# Minibinder replacements against a Chloroflexota HIT domain-containing protein

Target, a HIT domain-containing protein from Chloroflexota: MSDDTFVPIINGDAPGKIIARDVIRRFAIIESLHPEAAVHWLAVPYEPVPSIEELEENNRERFLDLVEFAVSEAKAQATDYPELGLGFTIKFHFGAFETVPHAKLHILSSE

Starting minibinder: MAEEELEELLDFLEELKDSGYKVEYREEDGEKYIIVYERDNEDEDEDALLKVSFVPPSDDGPGLIIELSFRNKEDREERLNLFFRLWNRIR

Folding the sequences together gives this model.
């Protein structure tokens, strides 16, 4: 079984900062190791689906739920991370841009 | 990019222009991208609300990046609507 970068972090078996979880729907917000903004987080499902294309193709409702989760958490976390209150971006990578296999949405503050 | 996908993208861009969005197309350093701004306004420092970046076809196929920018919670429905209108046309 090839290793998934995010599953060990989600399970607490590898180091990583978990910002938030939806334990019922099995989503997590994880801090990016290579931030491009003051806030740079990754919204991921617990399951190791290789890409957001595949997630959407397999279960469109689950993909939509992940998008809603990312947006809702970015807004909810603005209390503790004021940079998000100034604005944020959800970034979707498709095709050749997906270099780490695991469906993820990027959350970036405007600053 | 398949010819039908390009036609759908161009149609989508025209719909956005007809709805009052400012739409730009740029090529920089071999990258091609489309930028959609908030509706016609006077501010030249406006942030993009939607950006679509393309990578030419390769051995692994084409690449695409979509960026949705939010200023506040009331933008959620508009931004998600734009995303799904785009996605339904190009997937």
């Amino acid at each position: 079984m090839s290793d998934d970068t995010f599953v060990p972090i989600i399970n607490g078996d590898a180091p990583g900062k978990i910002i938030a979880r939806d334990v019922i729907r099995r989503f997590a917000i994880i801090e990016s190791l290579h931030p491009e903004a003051a806030v740079h987080w990754l919204a991921v499902p617990y399951e190791p689906v290789p890409s957001i294309e595949e997630l959407e193709e397999n279960n469109r409702e689950r993909f939509l739920d992940l998008v809603e989760f990312a947006v809702s958490e970015a807004k909810a976390q603005a209390t503790d991370y004021p940079e998000l209150g100034l604005g944020f971006t959800i970034k979707f990578h498709f095709g050749a841009f997906e270099t780490v296999p695991h469906a993820k949405l990027h959350i970036l503050s405007s600053e | 990019m398949a010819e039908e996908e390009l036609e759908e993208l161009l149609d989508f861009l025209e719909e956005l222009k007809d709805s009052g969005y400012k739409v730009e197309y740029r090529e920089e350093d071999g990258e091609k991208y489309i930028i959609v701004y908030e509706r016609d306004n006077e501010d030249e420092d406006e942030d993009a609300l939607l950006k679509v970046s393309f990578v030419p076809p390769s051995d692994d196929g084409p690449g695409l990046i979509i960026e949705l920018s939010f200023r506040n919670k009331e933008d959620r429905e508009e931004r998600l609507n734009l995303f799904f209108r785009l996605w339904n046309r190009i997937r």

All structures and outcomes here are computed predictions, with nothing measured in a lab.

## E to R at position 67

Replacing E with R at binder position 67 gives a large predicted loss against the starting design, which serves as the reference. E67, on strand 4, lies against target T89 and K91, whereas the arginine design cannot be placed reliably. Repulsion from target K91 may contribute.

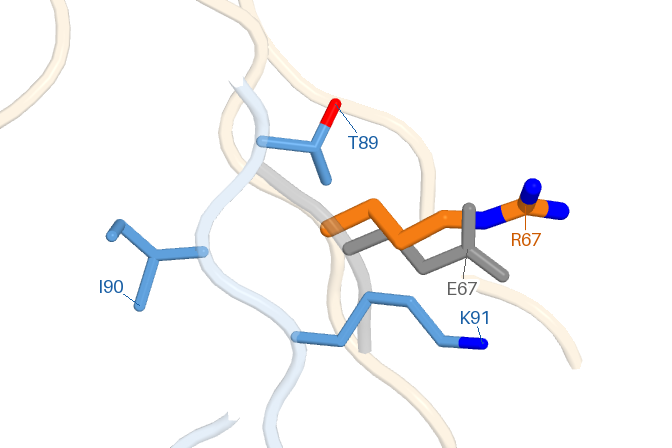
E to R at position 67 beside target T89, I90 and K91, with the old side chain gray, the new one orange and target residues blue. These views use one predicted model apiece and draw its polar contacts as dashes; the description keeps to bonds found in a majority of the models.

## R to K at position 76 and F to R at position 83

With both helix 2 replacements, computed binding goes down sharply. In the reference, R76 forms a salt bridge with target E68 and touches V71, while binder F83 rests on target F63 and F92. No dependable complex emerges. A charge among those aromatic rings is a plausible cause, though this design does not separate the replacements.

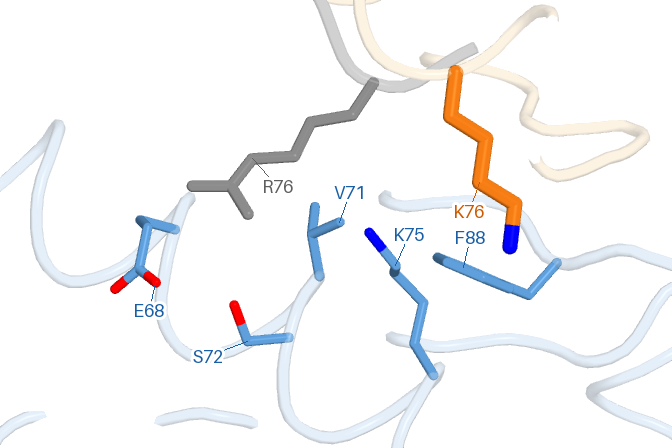
R to K at position 76, with target E68, V71, S72, K75 and F88.

## I to L at position 66 and F to M at position 84

This design is predicted to bind far more weakly. Binder I66, on strand 4, pairs its backbone with target F92 and contacts both F92 and F94; binder F84, on helix 2, meets target L64. Both replacements stay hydrophobic, yet the binding mode becomes uncertain, suggesting that shape matters at one or both positions.

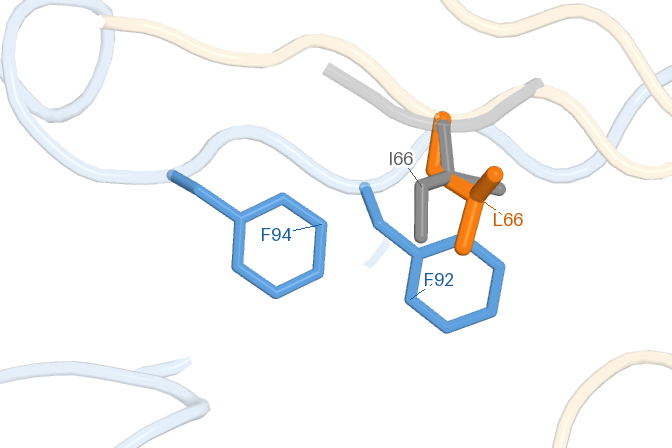
I to L at position 66, with target F92 and F94.

## R to Q at position 71

Glutamine at this loop position is expected to reduce affinity. R71 only grazes target G85 and G87, and Q71 is similarly marginal at L86 and G87. Binder E67 gains a salt bridge with target K91, while binder R76 leaves target V71. These shifts do not clearly explain the loss.

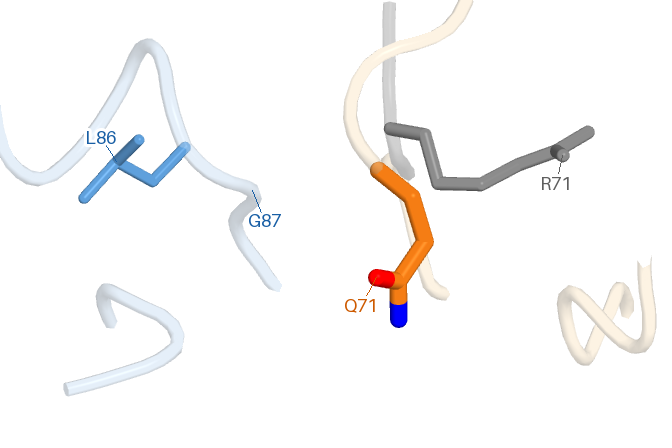
R to Q at position 71, with target L86 and G87.

## G to N at position 61 and F to A at position 83

The pair brings a predicted loss. Binder loop residue N61 makes fuller contact with target A96, but binder A83 cannot reach target F63 and F92. Although binder L80 now meets F63, the hydrogen bond from binder S69 to target T89 disappears, as does the contact of binder F84 with target L64. Lost aromatic packing is a likely, but not isolated, cause.

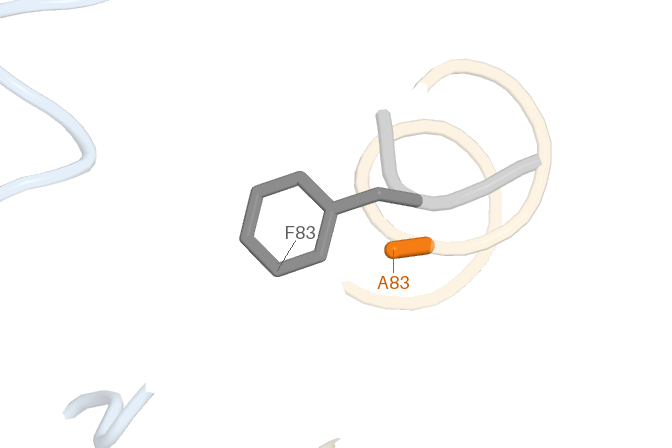
F to A at position 83, with the old binder laid onto the new pose and no target residue near enough to draw.

## N to E at position 88

Computed binding is essentially unchanged by this helix 2 replacement, and it is not kept. The hydrogen bond from N88 to target R60 becomes a salt bridge. The added attraction may be offset by the cost of drawing charged groups out of water.

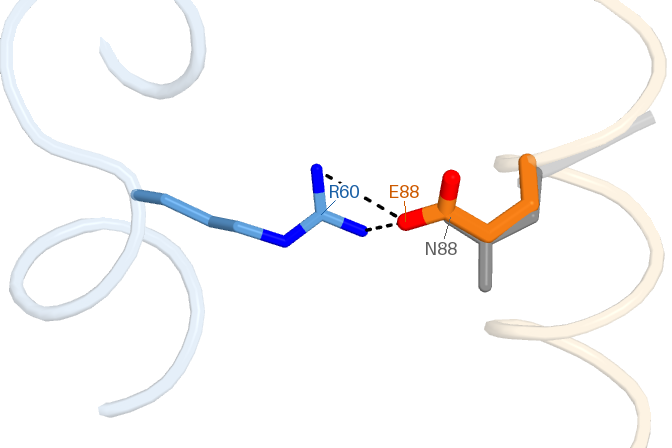
N to E at position 88, with target R60.

## E to A at position 67

Alanine here is expected to reduce affinity greatly. It removes most of the side chain that lies along target T89 and K91, and the binder no longer has a well-defined placement. Since arginine also fares badly, repulsion alone is an insufficient explanation: glutamate probably contributes through both its reach and its charge.

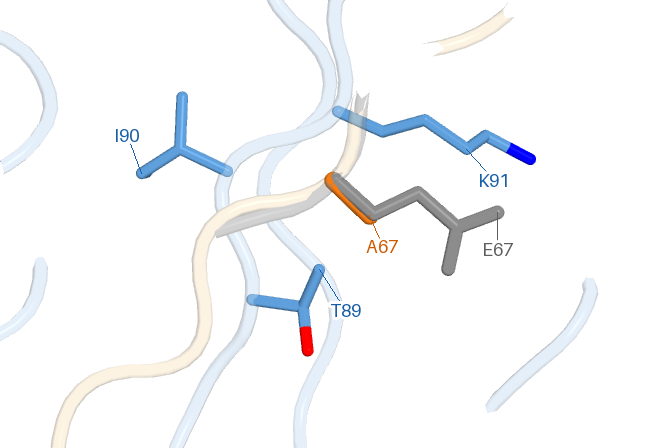
E to A at position 67, with target T89, I90 and K91.

## R to Y at position 76

The tyrosine design is predicted to bind about as tightly as the reference, which stays in place. Y76 gives up the salt bridge with target E68, keeps V71 and adds contacts with K75 and F88. The ring's packing seems to compensate for the missing charge pair.

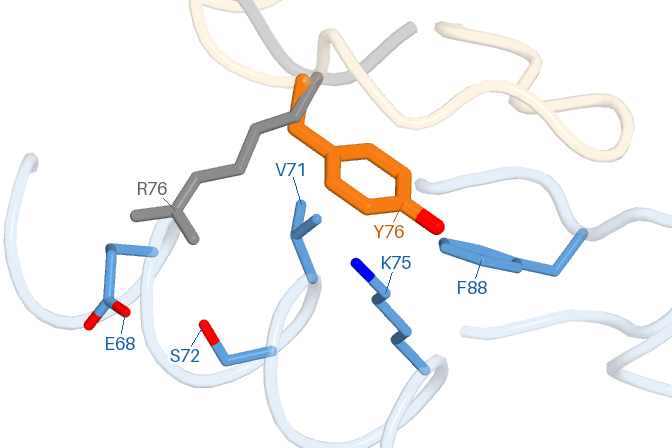
R to Y at position 76, with target E68, V71, S72, K75 and F88.

## K to E at position 73 and L to I at position 80

Together these leave computed binding level, and neither is kept. Binder loop residue 73 touches target K75 before and after, with no salt bridge despite the charge reversal. On helix 2, I80 settles against target V67, which L80 only brushes, without evident net benefit.

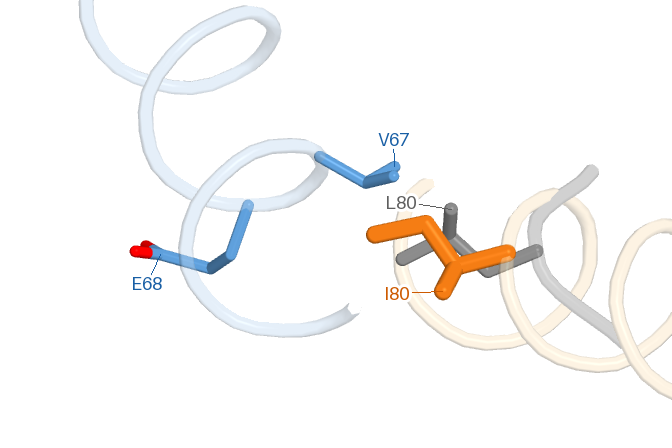
L to I at position 80, with target V67 and E68.

## S to E at position 69 and N to A at position 72

This design is predicted to bind more weakly. On strand 4, S69 hydrogen-bonds to target T89, whereas E69 merely skims F88 and T89. Neither N72 nor A72 in the binder loop holds a lasting target contact, so the missing hydrogen bond is the more visible suspect.

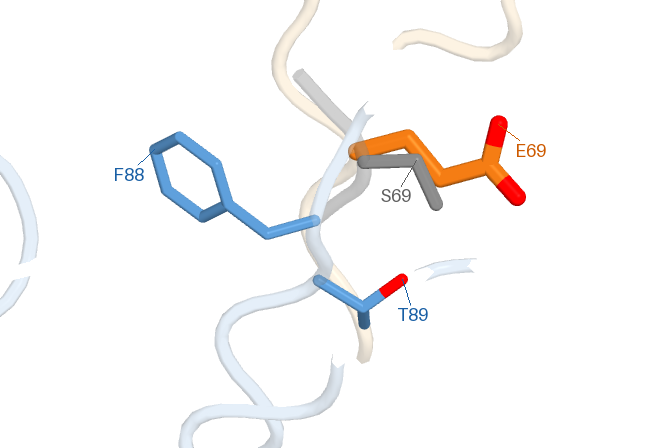
S to E at position 69, with target F88 and T89.

## S to G at position 69

Glycine produces a large predicted loss. Like glutamate, it lacks the hydrogen bond to target T89 and hardly engages F88 or T89. Its flexible backbone may also loosen the strand that pairs with the target, which could account for the steeper drop.

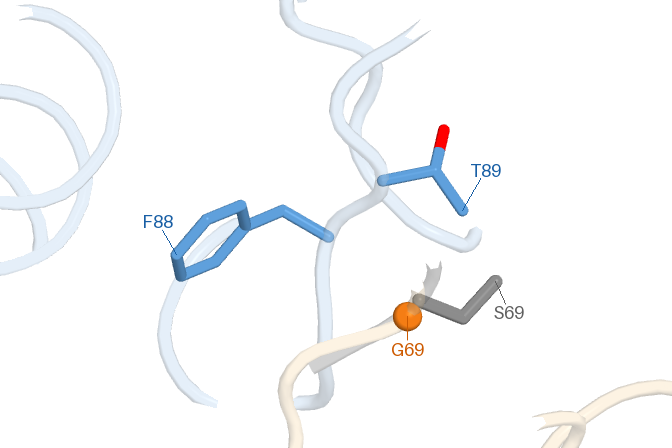
S to G at position 69, with target F88 and T89.

## W to R at position 87

Arginine here is expected to enhance affinity, and this design becomes the reference. W87, on helix 2, leans on target E56 and F94. R87 retains the F94 contact and forms salt bridges with target E53, E56 and E57, so a long, positive side chain appears to suit this acidic patch beside a ring. Binder F83 and F84 also extend their packing, while binder N88 loses its hydrogen bond to target R60 and binder R91 its salt bridge with target E56.

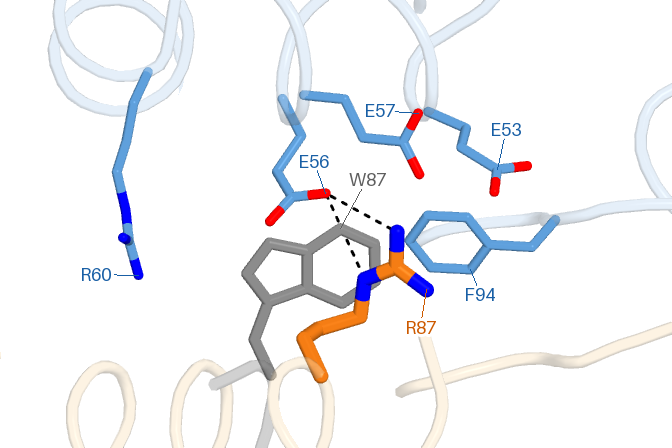
W to R at position 87, with target E53, E56, E57, R60 and F94.

## R to K at position 76

Lysine makes no appreciable difference to computed binding and is not adopted. In the new reference, R76 touches target E68 and V71 without a salt bridge; K76 keeps only V71. This tolerance points to F to R at position 83 as the damaging half of the earlier pair, although the reference has since changed.

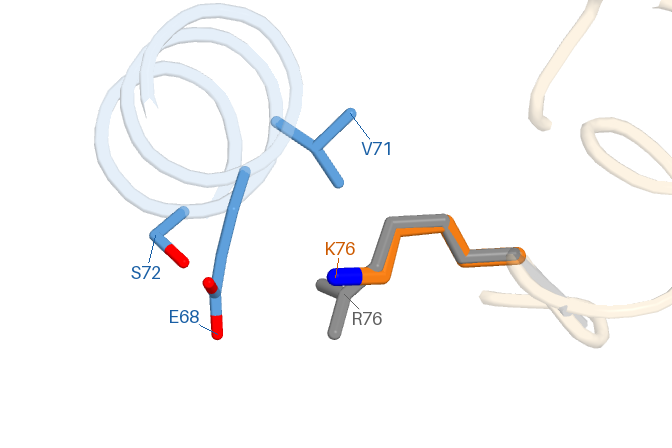
R to K at position 76, with target E68, V71 and S72.

## S to L at position 69 and R to Q at position 87

Computed binding goes down with this pair. Binder Q87 still meets target F94 but, being neutral, forfeits the salt bridges with E53, E56 and E57. Binder position 69 makes only glancing contact before and after, and contacts with target A96 and F97 are lost elsewhere. The missing charge is a reasonable explanation, but leucine may contribute.

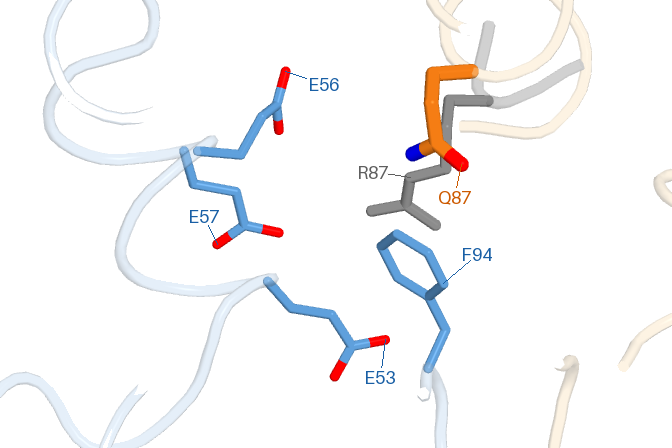
R to Q at position 87, with target E53, E56, E57 and F94.

## R to E at position 76

The glutamate design is predicted to bind more tightly and becomes the reference, with R87 retained. E76 stays against target V71 and forms a salt bridge with target K75. Tyrosine and lysine bring no gain here, which suggests that the negative charge makes the difference. Elsewhere, binder N88 regains its hydrogen bond to target R60, while binder P62, L64 and I65 lose contacts with target A96, F94 and H93, respectively.

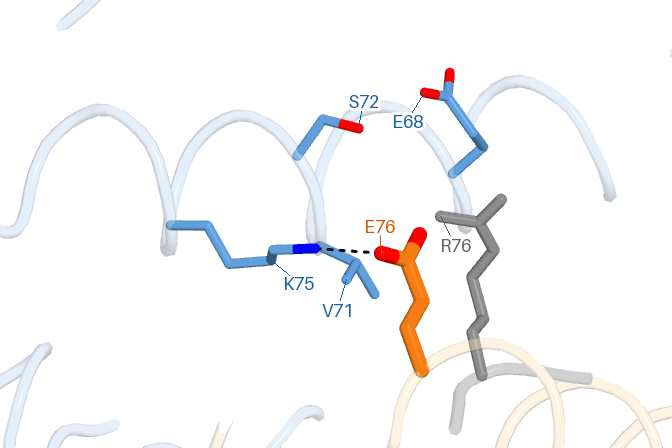
R to E at position 76, with target E68, V71, S72 and K75.

## L to S at position 68 and F to Y at position 70

A large predicted loss follows these strand 4 replacements. Binder L68 and F70 make backbone hydrogen bonds with target I90 and F88, respectively, and the F70 ring sits among target V71, F88 and I90. The new design yields no trustworthy arrangement. Serine may destabilize the strand, or the tyrosine hydroxyl may fit poorly in hydrophobic surroundings; the effects cannot be separated.

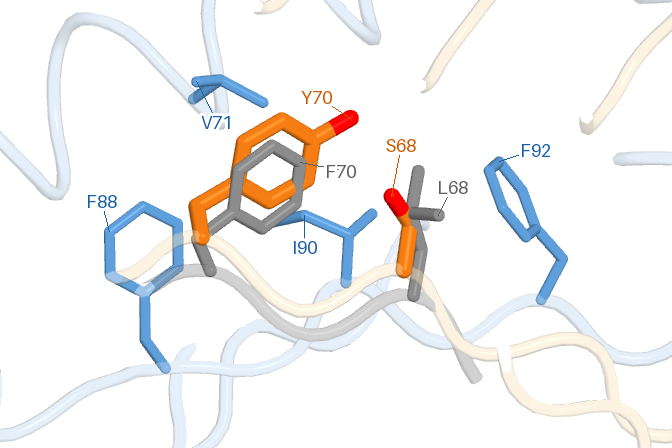
F to Y at position 70 and L to S at position 68, with target V71, F88, I90 and F92.

## L to I at position 64 and N to P at position 72

Computed binding goes up, and both replacements are kept. On strand 4, I64 preserves the backbone hydrogen bond with target F94 and restores packing against it. In the loop, where N72 has no stable partner, P72 nestles against target A78, G85 and F88, and nearby binder E74 gains a backbone hydrogen bond to target K75. Proline may also stiffen the loop, but neither replacement can be credited alone.

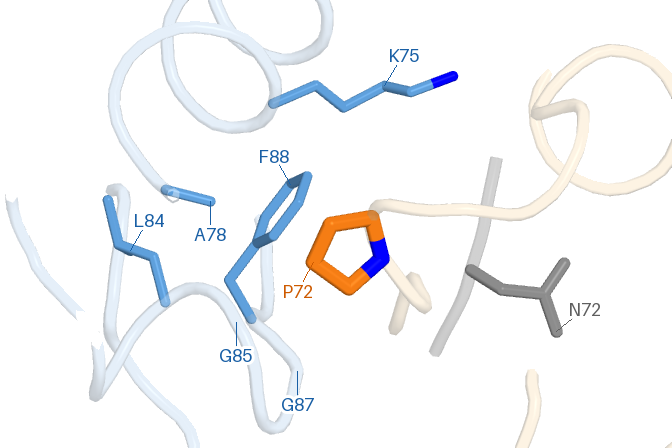
N to P at position 72, with target K75, A78, L84, G85, G87 and F88.

## The final design

The best design combines L to I at position 64, N to P at position 72, R to E at position 76 and W to R at position 87. It is predicted to bind far more tightly than the starting design, with a confidently modelled interface.

Final sequence: MAEEELEELLDFLEELKDSGYKVEYREEDGEKYIIVYERDNEDEDEDALLKVSFVPPSDDGPGIIIELSFRPKEDEEERLNLFFRLRNRIR

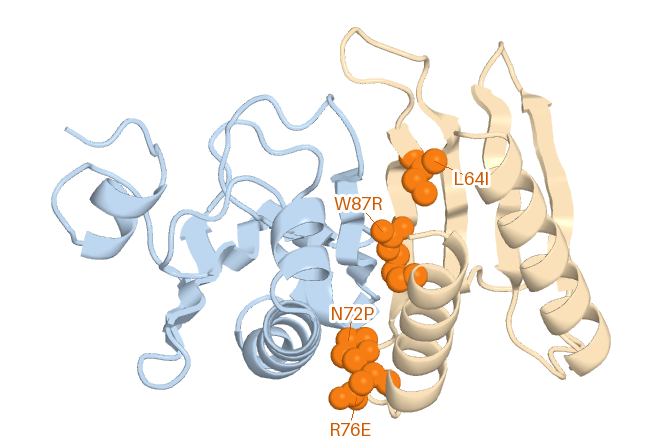
The final complex, with the target pale blue, the binder pale orange and side chains that differ from the start as orange spheres.

## What this target wants from a binder

The predictions favor a binder strand whose positions 64, 66, 68 and 70 pair through the backbone with target F94, F92, I90 and F88. They support hydrophobic I64, I66, L68 and F70 along it, with glutamate at 67 beside target K91 and serine at 69 beside target T89. On helix 2, binder F83 and F84 cover a hydrophobic surface formed by target F63, L64, V67, F92 and F94.

Around this core, the predictions favor complementary charges: arginine at binder position 87 near target E56, its remaining salt-bridge partner in the final design, and glutamate at 76 facing target K75. Proline at 72, tested only alongside I64, adds packing near target A78. An extra salt bridge does not always help, as binder E88 shows.

Predicted losses argue against arginine or alanine at binder position 67, glycine at 69 and glutamine at 71. Paired replacements also caution against removing the ring at 83 or the charge at 87, and against assuming that conservative changes at 66, 70 or 84 are harmless.